The target is a bacteriocin immunity protein from bacteria.

Target sequence: MSDTKEYLIELVQQLMDCSGSEEELDEILVKVKSMVVDPYISDYIYWSDLSAEEVVEKALSYKPICL

Starting nanobody binder, numbered sequentially along its chain: QVQLVESGGGLVQAGGSLRLSCAASGFSSRKKVVAWYRQAPGKQRELVAAIALDDITRYADFVKGRFTISRGNAKNTVYLQMNSLSVEDTAVYYCATGARLGSSDSLDYWGQGTQVTVSS

Folding the sequences together gives this model.
Amino acid sequence: MSDTKEYLIELVQQLMDCSGSEEELDEILVKVKSMVVDPYISDYIYWSDLSAEEVVEKALSYKPICL
Amino acid sequence: QVQLVESGGGLVQAGGSLRLSCAASGFSSRKKVVAWYRQAPGKQRELVAAIALDDITRYADFVKGRFTISRGNAKNTVYLQMNSLSVEDTAVYYCATGARLGSSDSLDYWGQGTQVTVSS
Repeated sequence: MSDTKEYLIELVQQLMDCSGSEEELDEILVKVKSMVVDPYISDYIYWSDLSAEEVVEKALSYKPICL
Repeated sequence: QVQLVESGGGLVQAGGSLRLSCAASGFSSRKKVVAWYRQAPGKQRELVAAIALDDITRYADFVKGRFTISRGNAKNTVYLQMNSLSVEDTAVYYCATGARLGSSDSLDYWGQGTQVTVSS
């Protein structure tokens, strides 16, 4: 598991734990969105029962249609 | 202490509108998913609408564009604007919050409910 993947999992876990101020959580969400190409990662975070690891694995396996 | 208080319910004629409010105390509702549920007598509680940290919204299929969930300018209030109401919208409406909306059990805190009654 890469250090980058582990860091992303930690950030997602912070969002799921609501750990921080509104500003800190907004910044974390922006960073998480910037670290993946999957535009749906916030849906996995807020609209599913996935663990932080499962969220990251799903987002990193996203395969965009090339256009 | 975390509390959610619903208001804005009441009696309205079919075709009318109501705006429900959910006021949070003891936490910032901006940090959490906030959802509206409803329960009519003899029916299961069902999701109506929800809003997440990034202001992405989700609506039940029966809403069909009639309701809008939003955050107020005050950071601890969430609204449900309900338009084109019909008798089938009659229910107790509950505001609820949690870190995310997964299964129905994923929300940690619930308000006491506000009655919405739509007369024909």

All structures and binding changes described here are computational predictions, not laboratory observations.

Problem: Is G102V, in the binder's CDR3, predicted to be deleterious to binding?

Solution: No, it is highly advantageous, and this candidate becomes the current lead. The starting design has no reliable binding pose, whereas V102 rests against target D49. Valine may help by stiffening the loop and adding a compact contact surface that glycine lacks.

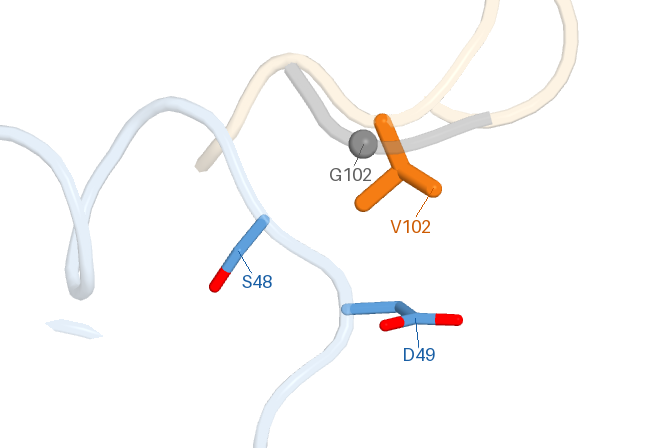
G102V, with the old residue in gray, the new side chain in orange and target S48 and D49 in blue. Each close-up shows one of several predicted models, with close polar atoms joined by dashes; only those that persist from model to model count as bonds in the text.

Problem: Would L101M, in CDR3, make a stronger or a weaker candidate?

Solution: Far weaker, by prediction, so L101 stays. Its backbone hydrogen-bonds to that of target Y46, and its side chain lies against target W47. With methionine, the binder cannot be placed confidently. Both residues are hydrophobic, so leucine's branched shape probably matters.

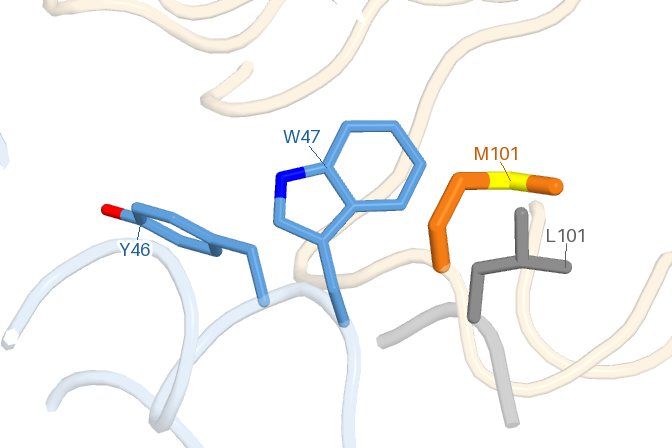
L101M beside target Y46 and W47.

Problem: After S28Y+R30H in CDR1, is the binder expected to bind more or less avidly?

Solution: Much less avidly, and the pair is dropped. In the current lead, S28 hydrogen-bonds to target E22, while R30 touches that glutamate and forms a salt bridge with target D26. The candidate has no dependable pose. A bulky tyrosine and a mostly neutral histidine may suit this acidic patch poorly, but their effects cannot be separated.

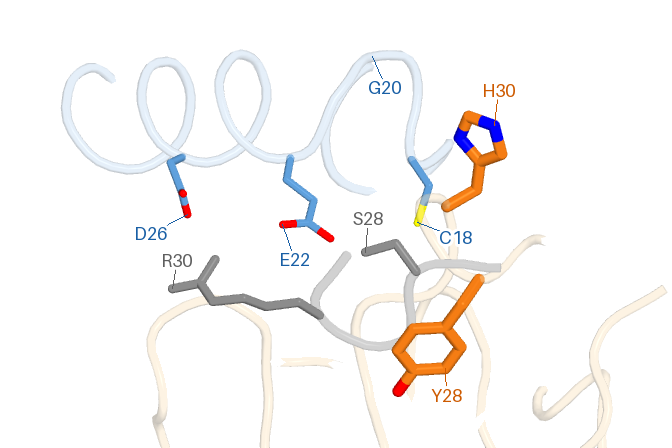
S28Y+R30H laid onto the earlier design's pose, near target E22 and D26.

Problem: Is V102Y expected to harm binding?

Solution: Yes, severely, so valine stays. V102 contacts target D49, but no convincing complex emerges with tyrosine. The ring may be too large to fit beside this target loop.

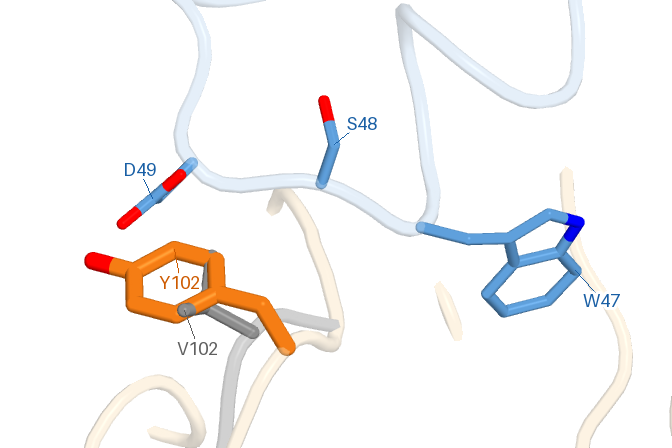
V102Y with target W47, S48 and D49.

Problem: Would K32R, in CDR1, strengthen or weaken predicted binding?

Solution: It strengthens it, and R32 joins the current lead. Lysine and arginine are both positive, and each only grazes target C18, so the contacts do not explain the gain.

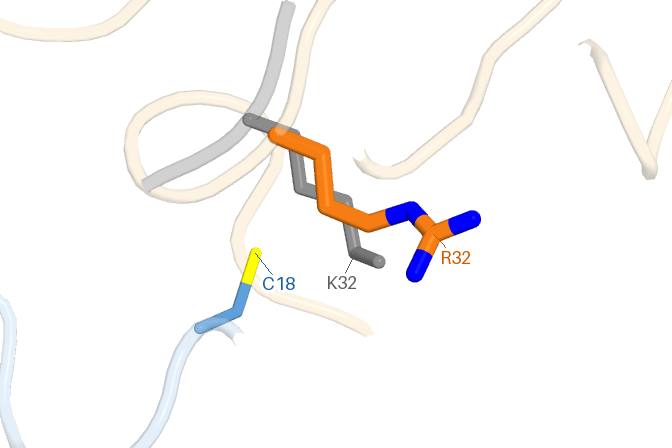
K32R near target C18.

Problem: After L101F, does the modelled binder hold the target more or less tightly?

Solution: Far less tightly, and leucine is kept. L101 bonds to the backbone of target Y46 and leans on target W47, while phenylalanine leaves the pose uncertain. A broad, rigid ring may not fit where the two backbones meet.

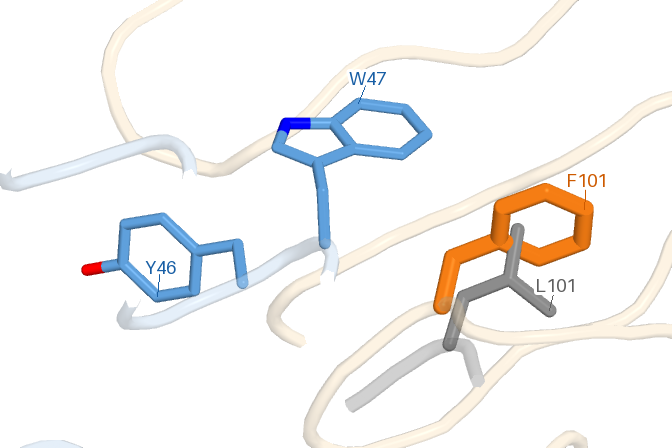
L101F next to target Y46 and W47.

Problem: Is L101Y deleterious to predicted binding?

Solution: Yes, strongly, and the current lead stands. Leucine's contacts with target Y46 and W47 give way to an unresolved binding mode. Tyrosine presumably shares phenylalanine's difficulty with shape, and its hydroxyl offers no rescue.

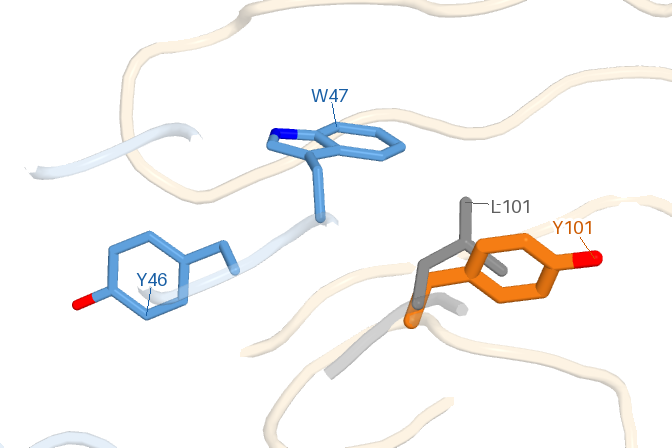
L101Y alongside target Y46 and W47.

Problem: Would R100D, in CDR3, give a stronger or a weaker binder?

Solution: A far weaker one is predicted, so R100 remains. It lies against target M16, I45 and Y46 and hydrogen-bonds to the backbone of target S48 and L50. The aspartate candidate has no trustworthy pose. Aspartate is short and cannot donate arginine's hydrogen bonds, and nearby target D49 may repel it.

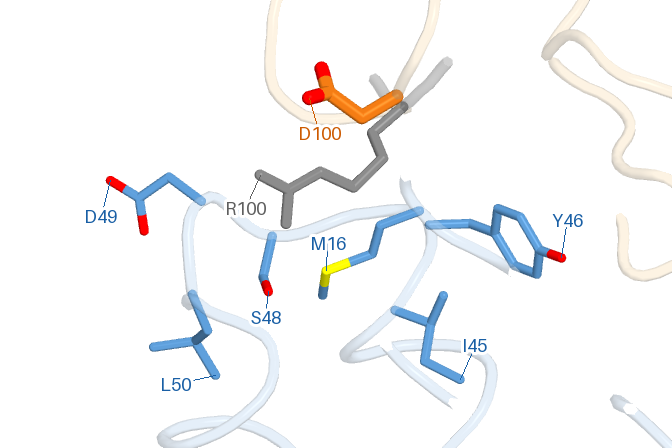
R100D laid onto the earlier design's pose, among target M16, I45, Y46, S48, D49 and L50.

Problem: After A50L+V102N, is computed binding more or less avid?

Solution: Much less avid, and neither substitution is kept. In the current lead, A50 in CDR2 touches target W47, and V102 meets target S48 and D49. The candidate cannot be positioned reliably. Leucine may crowd the tryptophan, or polar asparagine may pack less well than valine; either could account for the loss.

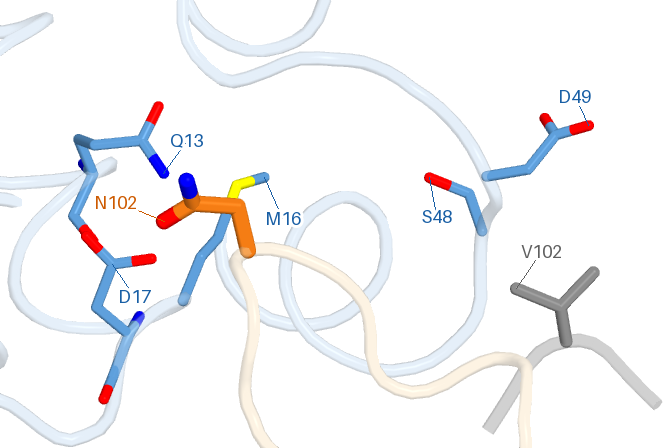
V102N laid onto the earlier design's pose, with target M16, S48 and D49.

Problem: Is L101P predicted to impair binding?

Solution: Yes, greatly, so leucine stays. L101 contacts target W47 and shares a backbone hydrogen bond with target Y46, while proline yields no clear pose. Proline lacks an amide hydrogen and restricts the backbone, which could disrupt that pairing.

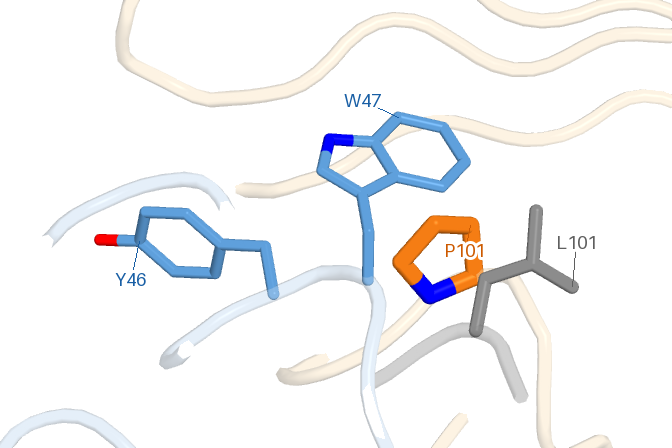
L101P with target Y46 and W47.

Problem: Would D54M+A99S make a stronger or a weaker candidate?

Solution: Stronger, by prediction, and both enter the current lead. In CDR2, D54 touches target L29 and forms a salt bridge with target K33; M54 gives up the bridge and lies along target D26, L29 and V30. In CDR3, A99 only brushes target M16, C18 and Y46, whereas S99 hydrogen-bonds to the backbone of target M16.

Elsewhere, binder R100 loses contact with target I45, and binder V102 with target S48. Broader hydrophobic packing on the helix, the new hydrogen bond or both may outweigh these losses, but neither substitution can be credited alone.

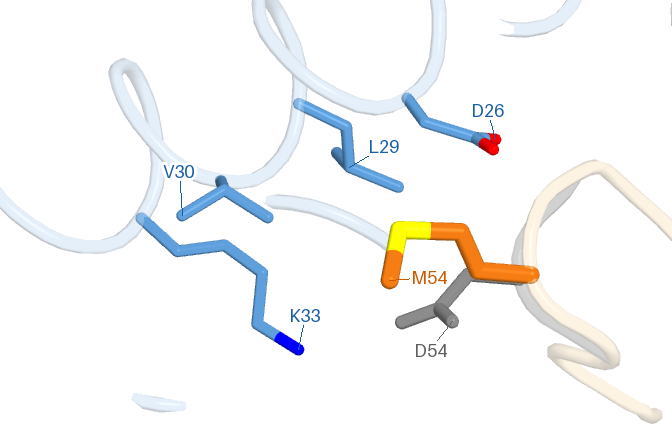
D54M with target D26, L29, V30 and K33.

Problem: After R30K, should we expect more or less avid binding?

Solution: Less avid, so arginine is retained. R30 forms salt bridges with target E22 and D26, while K30 merely touches target E22. Binder L53 gains contact with target Y46, and binder V102 with target S48, without making up the difference. The charge is unchanged, so arginine's reach and broad guanidinium group probably matter.

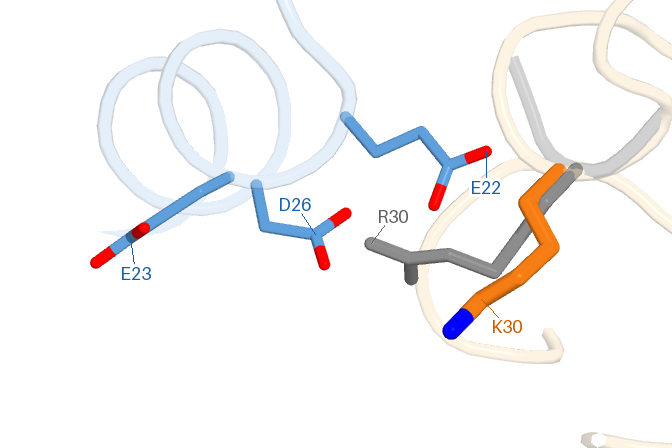
R30K near target E22, E23 and D26.

Problem: Is R30K+K31I, in CDR1, deleterious to modelled binding?

Solution: Yes, severely, and the pair is set aside. Binder position 30 loses its salt bridges to target E22 and D26 and touches target C18 instead. Binder K31 hydrogen-bonds to the backbone of target G20 and lies against target S21, E22 and L25, but I31 makes no lasting contact.

Binder S28 also loses its bond to target E22, and binder V33 its contact with target Y46. Since R30K alone costs less, K31I probably adds to the damage, perhaps by loosening CDR1.

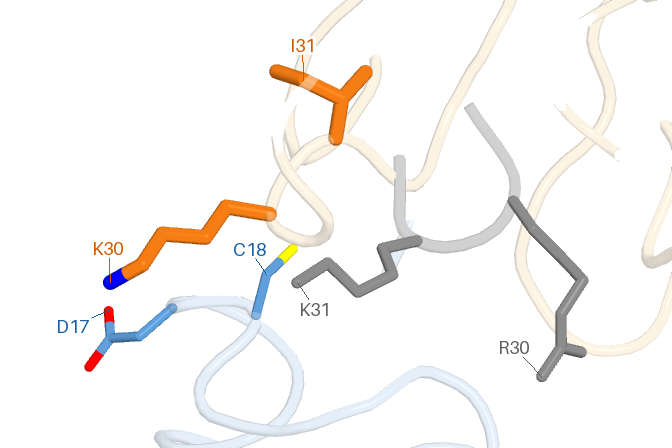
R30K+K31I, with the old binder laid onto the new pose, near target D17 and C18.

Problem: Would A52M+L53H, in CDR2, strengthen or weaken predicted binding?

Solution: It weakens it greatly, leaving the current lead in place. Binder A52 sits against target Y46 and W47, and binder L53 against target L25 and L29. The candidate has no well-defined pose. Methionine may overfill the space by the rings, and histidine may be too polar for the leucines, though the pair does not reveal which matters.

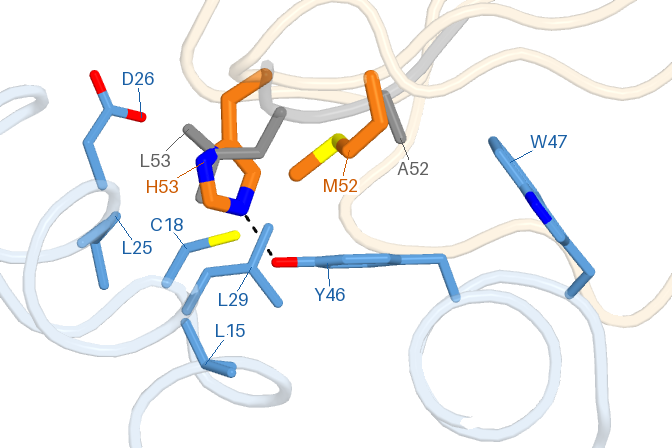
A52M+L53H with target L25, L29, Y46 and W47.

Problem: After A50W, is the binder predicted to bind more or less avidly?

Solution: Far less avidly, so alanine stays. Binder A50 lies against target W47, and tryptophan in its place leaves no credible pose. Alanine's small size probably makes room for the target's own ring.

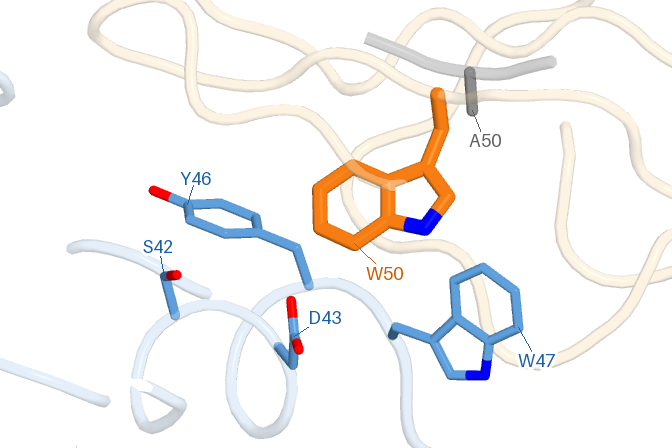
A50W beside target S42, D43, Y46 and W47.

Problem: With M54 and S99 now in the current lead, is L101P expected to be deleterious?

Solution: Yes, again by a wide margin, and it is discarded. This time there is a pose to inspect: P101 touches target D49, having lost leucine's backbone bond to target Y46 and contact with target W47. Binder V102 shifts from target D49 to W47, binder R100 gains a hydrogen bond to the backbone of target I45, and binder V33 leaves target Y46. CDR3 appears to slip into a less favorable arrangement.

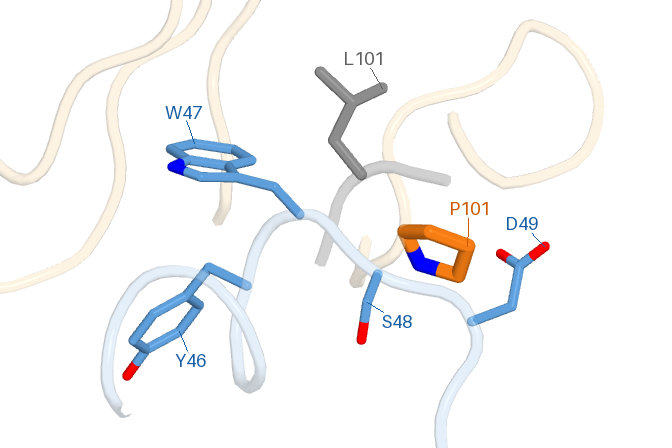
L101P with target Y46, W47, S48 and D49.

Problem: Would L53Q give a stronger or a weaker candidate?

Solution: Weaker, as computed, so L53 is kept. Glutamine preserves leucine's contacts with target L25 and L29 and adds hydrogen bonds to target D26, Y46 and the L25 backbone. Binder S28 and V102 also gain packing against target E22 and S48, respectively.

However, binder R30 loses its salt bridges to target E22 and D26. Glutamine may compete for that aspartate, and burying its polar group may cost more than the new bonds repay.

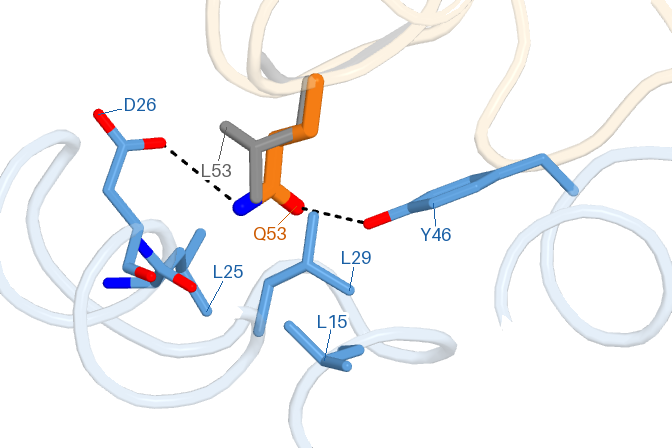
L53Q among target L15, L25, D26, L29 and Y46.

Problem: After K31H, is modelled binding tighter or looser?

Solution: Much looser, and lysine stays. H31 touches target C18 and L25 but lacks lysine's bond to the target G20 backbone and its contacts with target S21 and E22. Binder M54 also loses target D26. Lysine's length and positive tip seem suited to this loop and the acidic helix beside it.

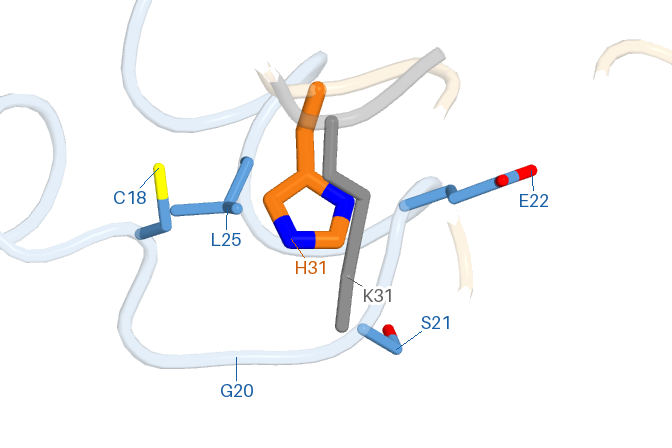
K31H with target C18, G20, S21, E22 and L25.

Problem: Is I56A+V102Y predicted to harm binding?

Solution: Yes, greatly, and neither is carried forward. I56 in CDR2 rests on target Y46 and W47, and binder V102 on target D49; the candidate cannot be placed with confidence. Alanine may leave the rings poorly covered, but V102Y is damaging alone in an earlier lead, so the effect of I56A is unknown.

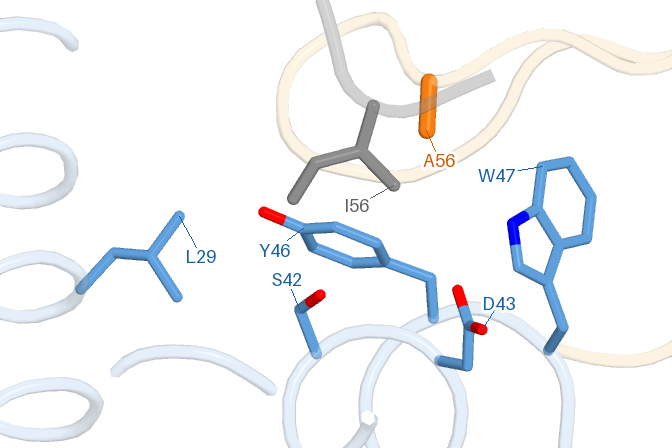
I56A near target L29, S42, D43, Y46 and W47.

The best design overall carries G102V+K32R+D54M+A99S. Its predicted binding ranks far above that of the start, and its interface is modelled with confidence.

Final sequence: QVQLVESGGGLVQAGGSLRLSCAASGFSSRKRVVAWYRQAPGKQRELVAAIALMDITRYADFVKGRFTISRGNAKNTVYLQMNSLSVEDTAVYYCATGSRLVSSDSLDYWGQGTQVTVSS

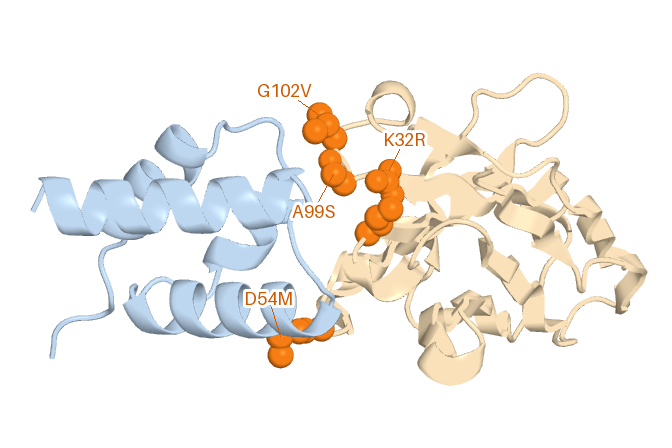
The whole final complex, with the target in pale blue, the binder in pale orange and side chains that differ from the start as orange spheres.

The predictions favor a binder that fits closely around target Y46 and W47. Binder L101 supplies a backbone hydrogen bond and branched hydrophobic packing, supported by small A50 and A52 and by V33, I56 and R58. On either side of that leucine, they favor a long, hydrogen-bonding arginine at 100 and a compact valine at 102.

Toward the target's acidic helix, the preferred binder residues are R30 for salt bridges with target E22 and D26, K31 for the nearby backbone of target G20, and nonpolar L53 for target L25 and L29. Binder M54 and S99 are favored as a pair, and R32 for reasons the contacts leave open.

The predictions argue against methionine, aromatic rings or proline at binder position 101, glycine or tyrosine at 102, aspartate at 100 and tryptophan at 50. They also disfavor histidine at 31, lysine at 30 despite its matching charge, and glutamine at 53 despite its added hydrogen bonds.